Designing a nanobody against an acyl carrier protein

The nanobody covers a patch of helices and loops on an acyl carrier protein from Arenibacter. Much of this surface is hydrophobic, built from phenylalanine, leucine, isoleucine and methionine, but it also holds a tyrosine and several polar and charged residues. Every structure and outcome here is a model's prediction, and none was measured experimentally.

Target sequence: MKESIIQFIKSEISNKKLEDINGDEMLFDSGIIDSLGIMRLIAFIENESQEKIPYQDLTVENFSTVNRIVAYLSHKS

Starting nanobody: QVQLVESGGGLVQAGGSLRLSCAASGFTIRNAYMAWYRQAPGKEREWVAAIMAIRDDTKYADSVKGRFTISRDNAKNTVYLQMNSLKPEDTAVYYCYVLASGFYWGQGTQVTVSA

Numbering runs sequentially along each chain and follows no antibody scheme. Each design is compared with the parent sequence, meaning the best so far, and all mutations are in the binder, whose three binding loops are CDR1, CDR2 and CDR3.

The first design makes S101N in CDR3, where the serine only grazes target Phe28, Asp34 and Ser35. As I read the prediction, S101N is a gain for binding, and it enters the parent sequence. Asn101 just brushes target Phe28 and Ser35, so the contacts do not explain the gain.

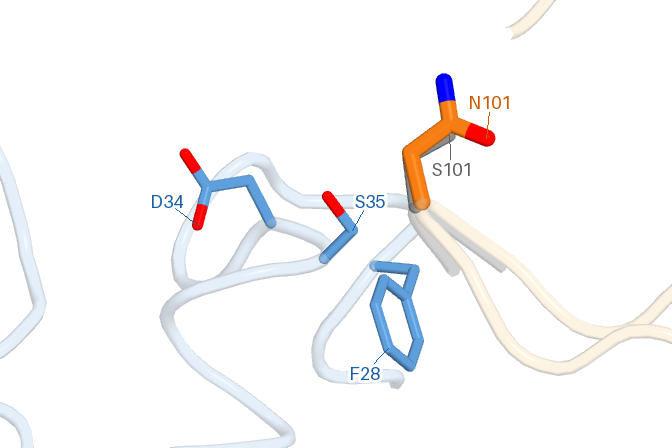
S101N beside target Phe28, Asp34 and Ser35, with the old side chain gray, the new one orange and target residues blue. In every panel, a dashed line is a polar contact in that particular model; the text follows the consensus of the predictions, so the two can differ.

The next design pairs Y33L in CDR1 with A53V in CDR2. Tyr33 packs against target Tyr55 and Leu58 and hydrogen-bonds to the former's backbone, while Ala53 has no steady contact. Against the parent sequence, predicted binding is stronger, and both mutations are kept. Leu33 retains both packing partners without the hydrogen bond, which suggests that hydrophobic contact suffices here. Val53 makes no steady contact either, but neither mutation can be credited alone.

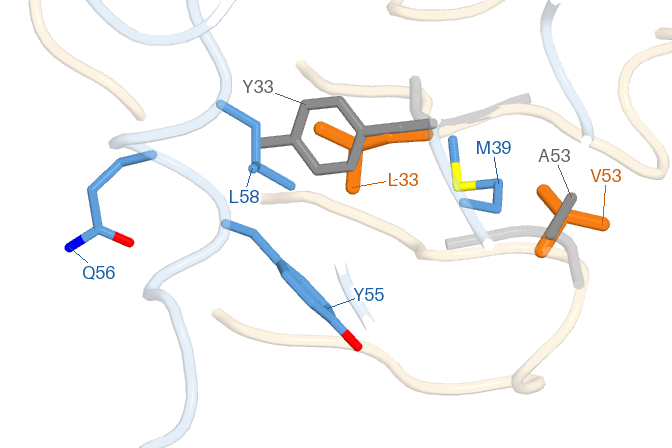
Y33L and A53V with target Met39, Tyr55, Gln56 and Leu58.

N101P replaces the asparagine that brushes target Phe28 and Ser35. If the binder takes it on, engagement will likely be severely impaired. The model finds no reliable way to seat this variant. Proline restricts the backbone, which this version of CDR3 may not tolerate.

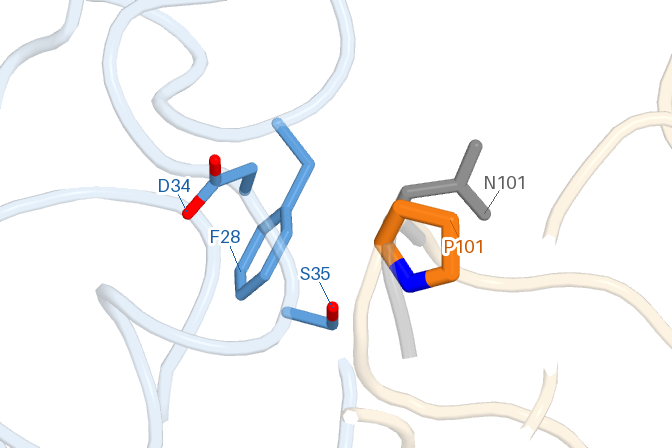
N101P near target Phe28, Asp34 and Ser35.

L99F changes a CDR3 leucine lying against target Phe28, Ile38 and Met39. Introducing it sharply lowers predicted affinity. The ring keeps those partners and adds target Ile42, Leu58 and Phe63, while binder Asn101 settles against target Asp34 and Ser35. More contact need not mean a better fit, and the larger ring may strain the loop's placement.

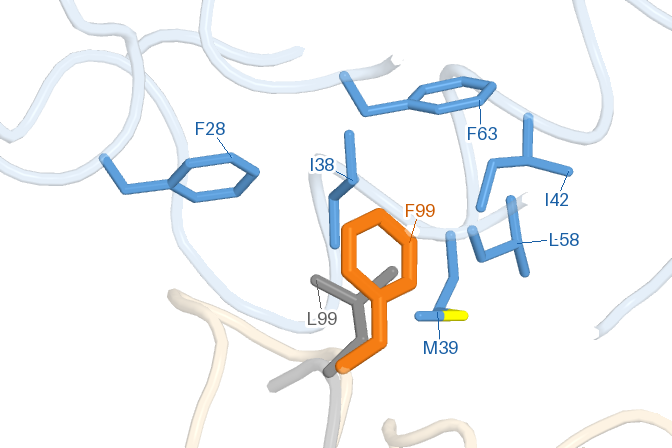
L99F among target Phe28, Ile38, Met39, Ile42, Leu58 and Phe63.

I54L alters a CDR2 isoleucine that only skims target Leu36. This variant's computed binding is on par with that of the parent sequence, which keeps Ile54. Leu54 rests against target Met39, a contact that apparently brings little net benefit.

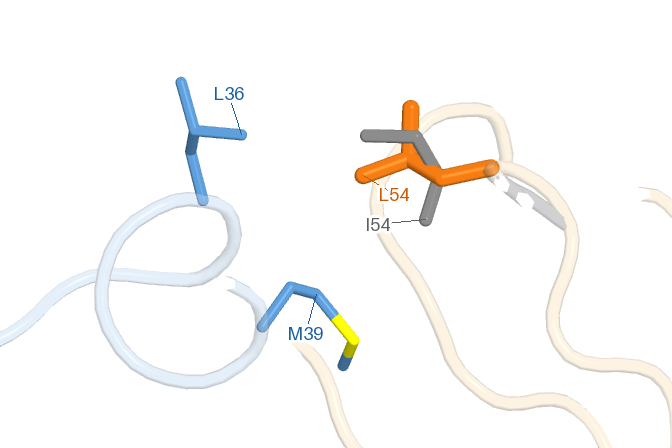
I54L with target Leu36 and Met39.

L33R puts arginine where leucine meets target Tyr55 and Leu58. I read the prediction as a large loss for binding. No dependable pose emerges, plausibly because a long, charged side chain is costly to bury against these hydrophobic partners.

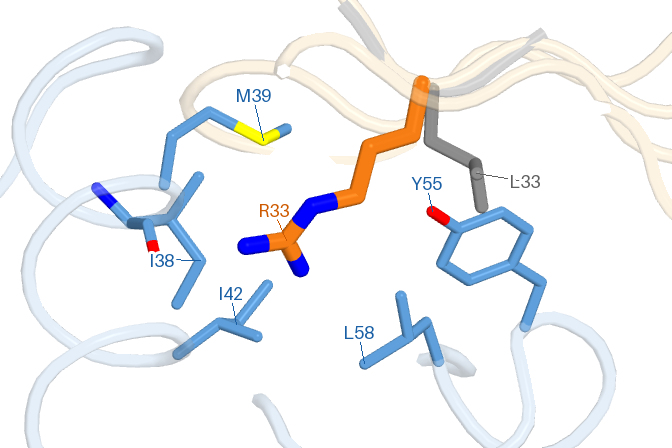
L33R laid onto the earlier design's pose, near target Met39, Ile42, Tyr55 and Leu58.

A32S in CDR1 comes with A100G in CDR3. Ala32 grazes target Met39, and Ala100 lightly touches target Phe28, Asp34, Ser35 and Ile38. Compared with the parent sequence, modelled binding is much weaker. The same faint contacts persist and offer no explanation, though a change in loop shape or flexibility is possible.

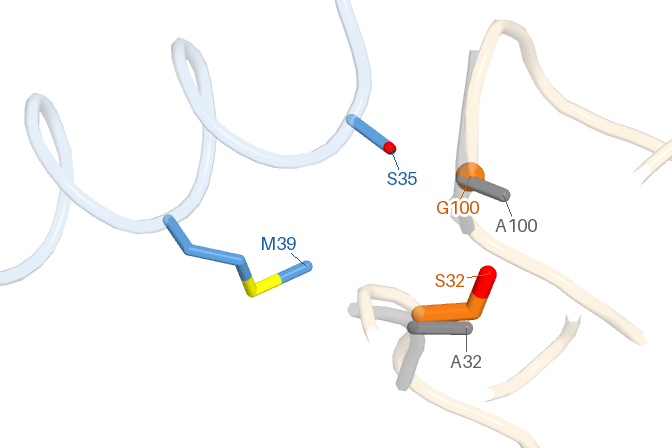
A100G and A32S with target Ser35 and Met39.

Another design combines T58S in CDR2 with A100G and N101P. Thr58 has no steady contact, while Ala100 and Asn101 skim the surface around target Phe28 and Ser35. With these three mutations, engagement is expected to be enhanced, and all join the parent sequence. Gly100 forms a backbone-to-backbone hydrogen bond with target Ser35, and binder Asn31 gains a backbone hydrogen bond to the same serine. Binder Leu99 trades target Met39 for Leu58, Pro101 touches only lightly, and Ser58 still has no steady partner.

Recall that N101P did badly alone, as did A100G alongside A32S. Glycine can adopt backbone angles that alanine disfavors, so it may let the loop accommodate the neighboring proline and approach target Ser35. That is an inference, and T58S may also contribute.

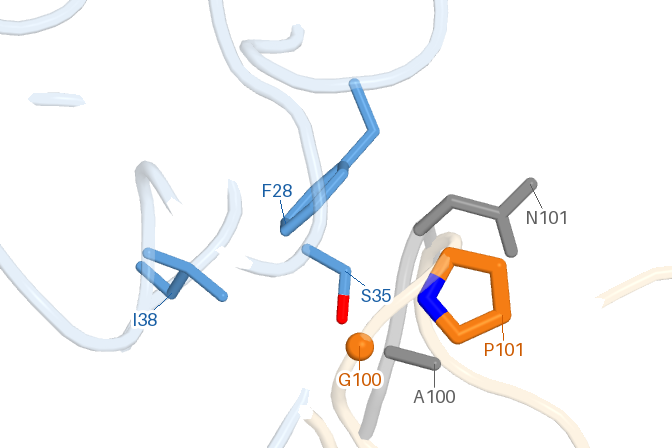
A100G and N101P beside target Phe28, Ser35 and Ile38.

A50V enlarges a CDR2 alanine that sits against target Tyr55. Introducing it greatly lowers predicted affinity, and the model cannot place the binder with confidence. There may be room for little more than a methyl group beside that ring.

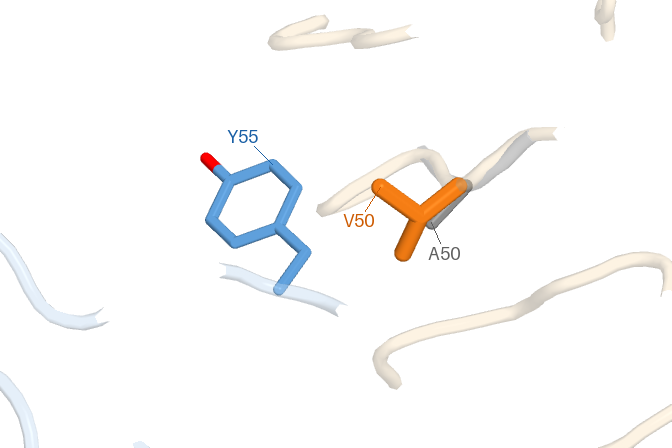
A50V laid onto the earlier design's pose, beside target Tyr55.

I54L, L99M and G102W arrive together. Ile54 skims target Leu36, Leu99 packs against target Phe28, Ile38 and Leu58, and Gly102 in CDR3 grazes target Phe28. This variant's computed binding is far weaker than the parent sequence's, with no trustworthy pose. I54L was neutral in an earlier parent, so suspicion falls on the flexible methionine or the bulky tryptophan.

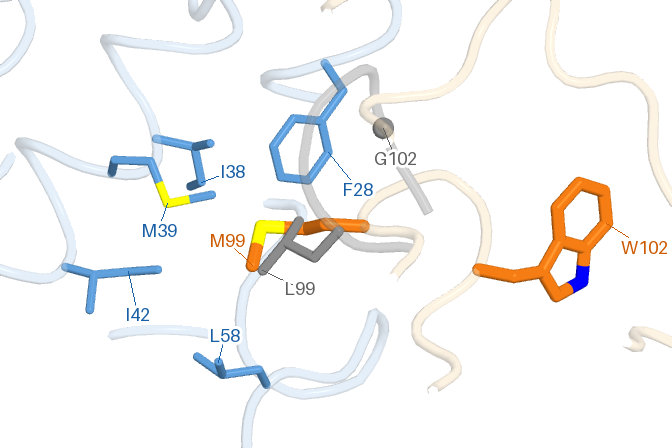
L99M and G102W with target Phe28, Ile38, Met39, Ile42 and Leu58.

L33I and L99I swap two leucines for their isomer, one contacting target Tyr55 and Leu58, the other target Phe28, Ile38 and Leu58. By my reading, the pair is a heavy predicted loss, and the binding arrangement becomes uncertain. Isoleucine branches closer to the backbone, so shape may matter as well as hydrophobicity at one or both sites.

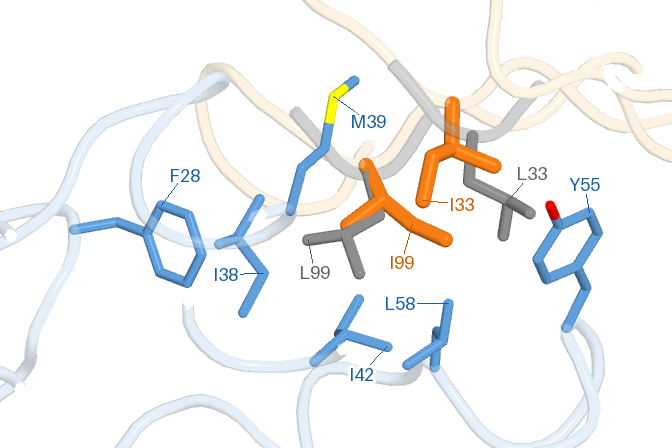
L99I and L33I with target Phe28, Ile38, Tyr55 and Leu58.

D57G removes a CDR2 side chain that both hydrogen-bonds to and lies against target Tyr55. Relative to the parent sequence, predicted binding is far weaker. Gly57 hardly reaches the tyrosine, and binder Asn31 loses its packing against target Ser35. The aspartate probably helps hold the tyrosine, and glycine may also loosen the loop.

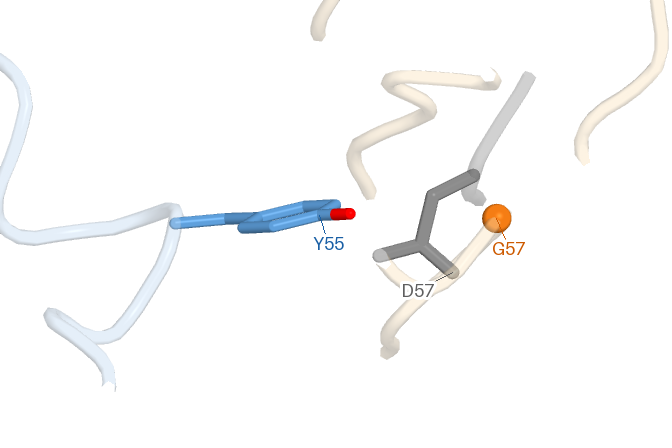
D57G beside target Tyr55.

F103E changes the CDR3 ring that spans target Phe28, Thr59, Val60, Phe63 and Ser64. If the binder adopts it, modelled engagement is badly impaired. Glu103 retains only target Val60, packing against it and hydrogen-bonding to its backbone. Binder Leu99 exchanges target Ile38 for Thr59, and binder Gly100 loses its bond to target Ser35. The new polar contact seems a poor substitute for broad aromatic packing.

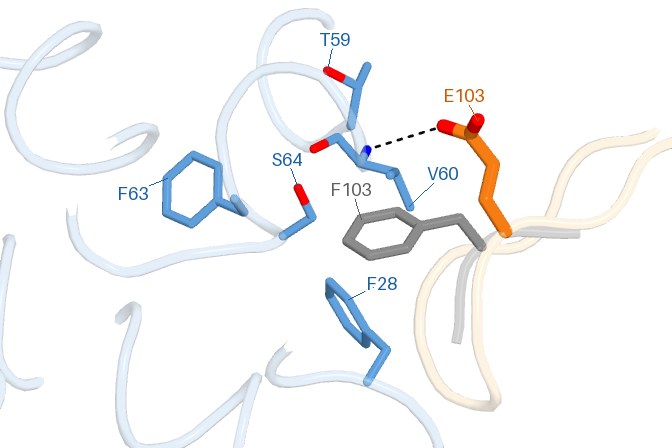
F103E with target Phe28, Thr59, Val60, Phe63 and Ser64.

N31D, A32L and L99K alter CDR1 and CDR3 at once. Asn31 bonds to target Ser35 and packs against it and Leu36, Ala32 grazes target Ser35 and Met39, and Leu99 meets target Phe28, Ile38 and Leu58. Introducing the trio steeply lowers expected affinity and leaves no reliable pose. Burying lysine among hydrophobic residues is a plausible cause, though the other mutations may share the blame.

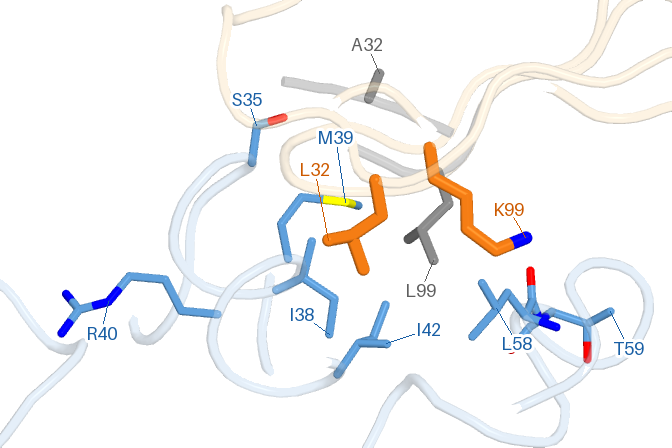
L99K and A32L laid onto the earlier design's pose, near target Ser35, Ile38, Met39 and Leu58.

A50L puts leucine in place of the alanine against target Tyr55. The variant's predicted binding is much weaker than that of the parent sequence. As with valine, no convincing complex forms, which supports the idea of a tight space.

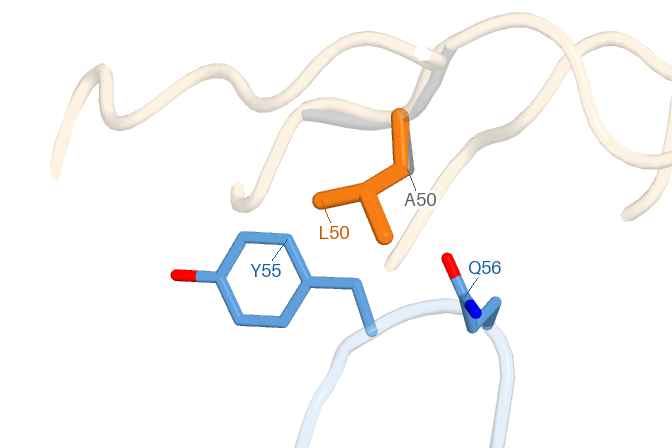
A50L laid onto the earlier design's pose, with target Tyr55 and Gln56.

A50P and L99I change that same alanine and the leucine against target Phe28, Ile38 and Leu58. I see a large loss in the computed binding, with no settled pose. Proline could distort the backbone and isoleucine could fit poorly, but this design cannot separate the two effects.

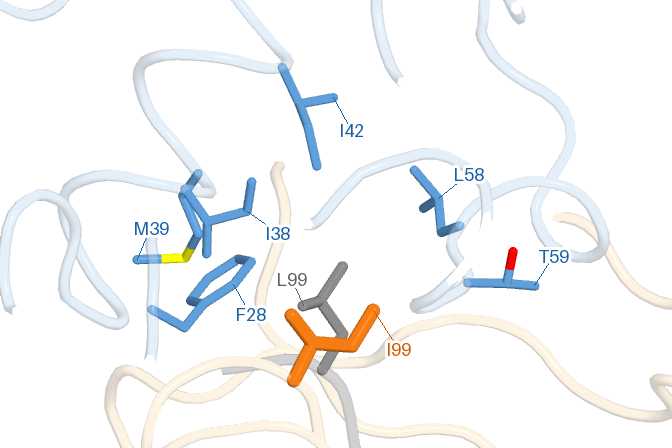
L99I among target Phe28, Ile38, Met39, Ile42, Leu58 and Thr59.

A32Y accompanies R55W and K59D in CDR2. Ala32 grazes target Ser35 and Met39, binder Arg55 forms a salt bridge with target Glu46 while near the like-charged target Lys52, and binder Lys59 leans on target Tyr55. Against the parent sequence, modelled binding is far weaker. Tyr32 hydrogen-bonds to target Ser35 and packs against it and Leu36, but Trp55 and Asp59 only brush target Tyr55. Binder Asn31 loses its hold on target Ser35, and binder Leu99 leaves target Phe28. These losses, with the missing salt bridge, probably outweigh what the new tyrosine adds.

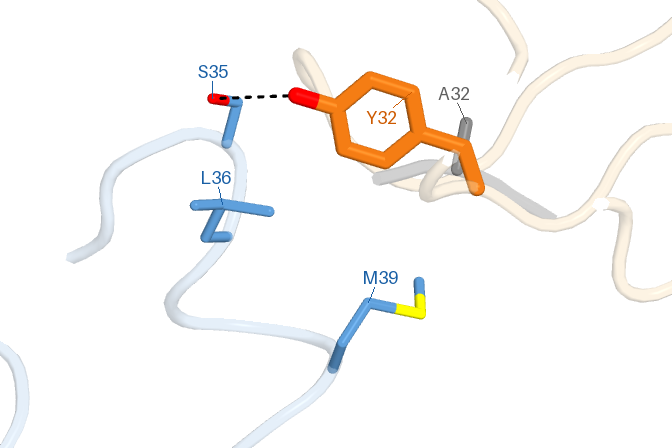
A32Y with target Ser35, Leu36 and Met39.

A50M and Y97S replace the alanine beside target Tyr55 and a CDR3 tyrosine that hydrogen-bonds to the backbone of target Leu58. If the binder takes on both, engagement is predicted to be greatly impaired, and no pose is dependable. Methionine may crowd the target's ring, and serine is probably too short to keep the bond.

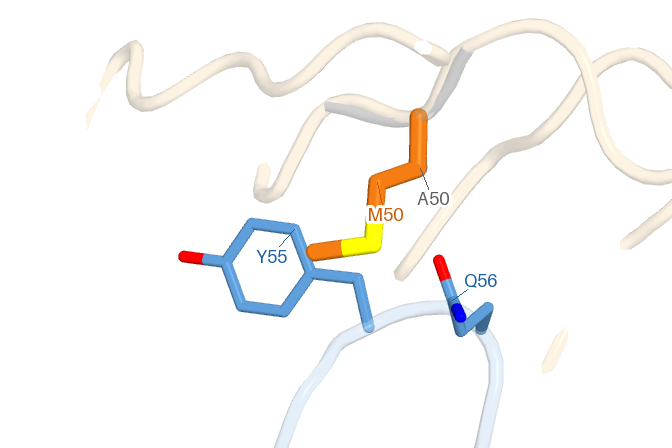
A50M laid onto the earlier design's pose, with target Tyr55 and Gln56.

The best design overall is the one that added T58S, A100G and N101P. It differs from the start by Y33L, A53V, T58S, A100G and S101P, and it is predicted to bind far better, with a confidently modelled interface.

Final nanobody: QVQLVESGGGLVQAGGSLRLSCAASGFTIRNALMAWYRQAPGKEREWVAAIMVIRDDSKYADSVKGRFTISRDNAKNTVYLQMNSLKPEDTAVYYCYVLGPGFYWGQGTQVTVSA

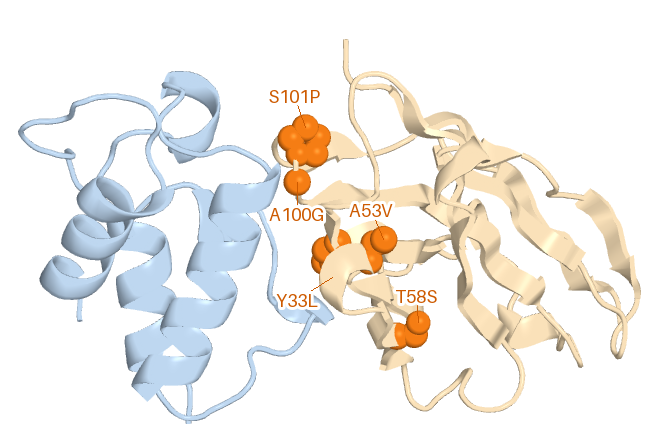
The whole final complex, with the target pale blue, the binder pale orange and side chains that differ from the start as orange spheres.

The predictions favor a binder that covers the target's hydrophobic patch with well-fitted side chains: leucine at 99 against target Phe28, Ile38 and Leu58, and phenylalanine at 103 across target Phe28, Val60 and Phe63. Around target Tyr55 they favor leucine at binder position 33, a small alanine at 50 and a hydrogen-bonding aspartate at 57. Binder Gly100 and Asn31 supply backbone hydrogen bonds to target Ser35, with Gly100 and Pro101 favored only as a set with Ser58. The modelled interface also keeps the salt bridge of binder Arg55, the hydrogen bond of Tyr97 and the packing of Trp47, Met52 and Lys59, though none of these is tested alone.

The predictions disfavor larger residues at binder position 50, charge in place of the hydrophobic side chains, and removal of the Asp57 side chain. Every design that replaces Leu99 fares badly, even one that gains contacts, so the expected benefit lies in preserving a close fit more than in adding bulk.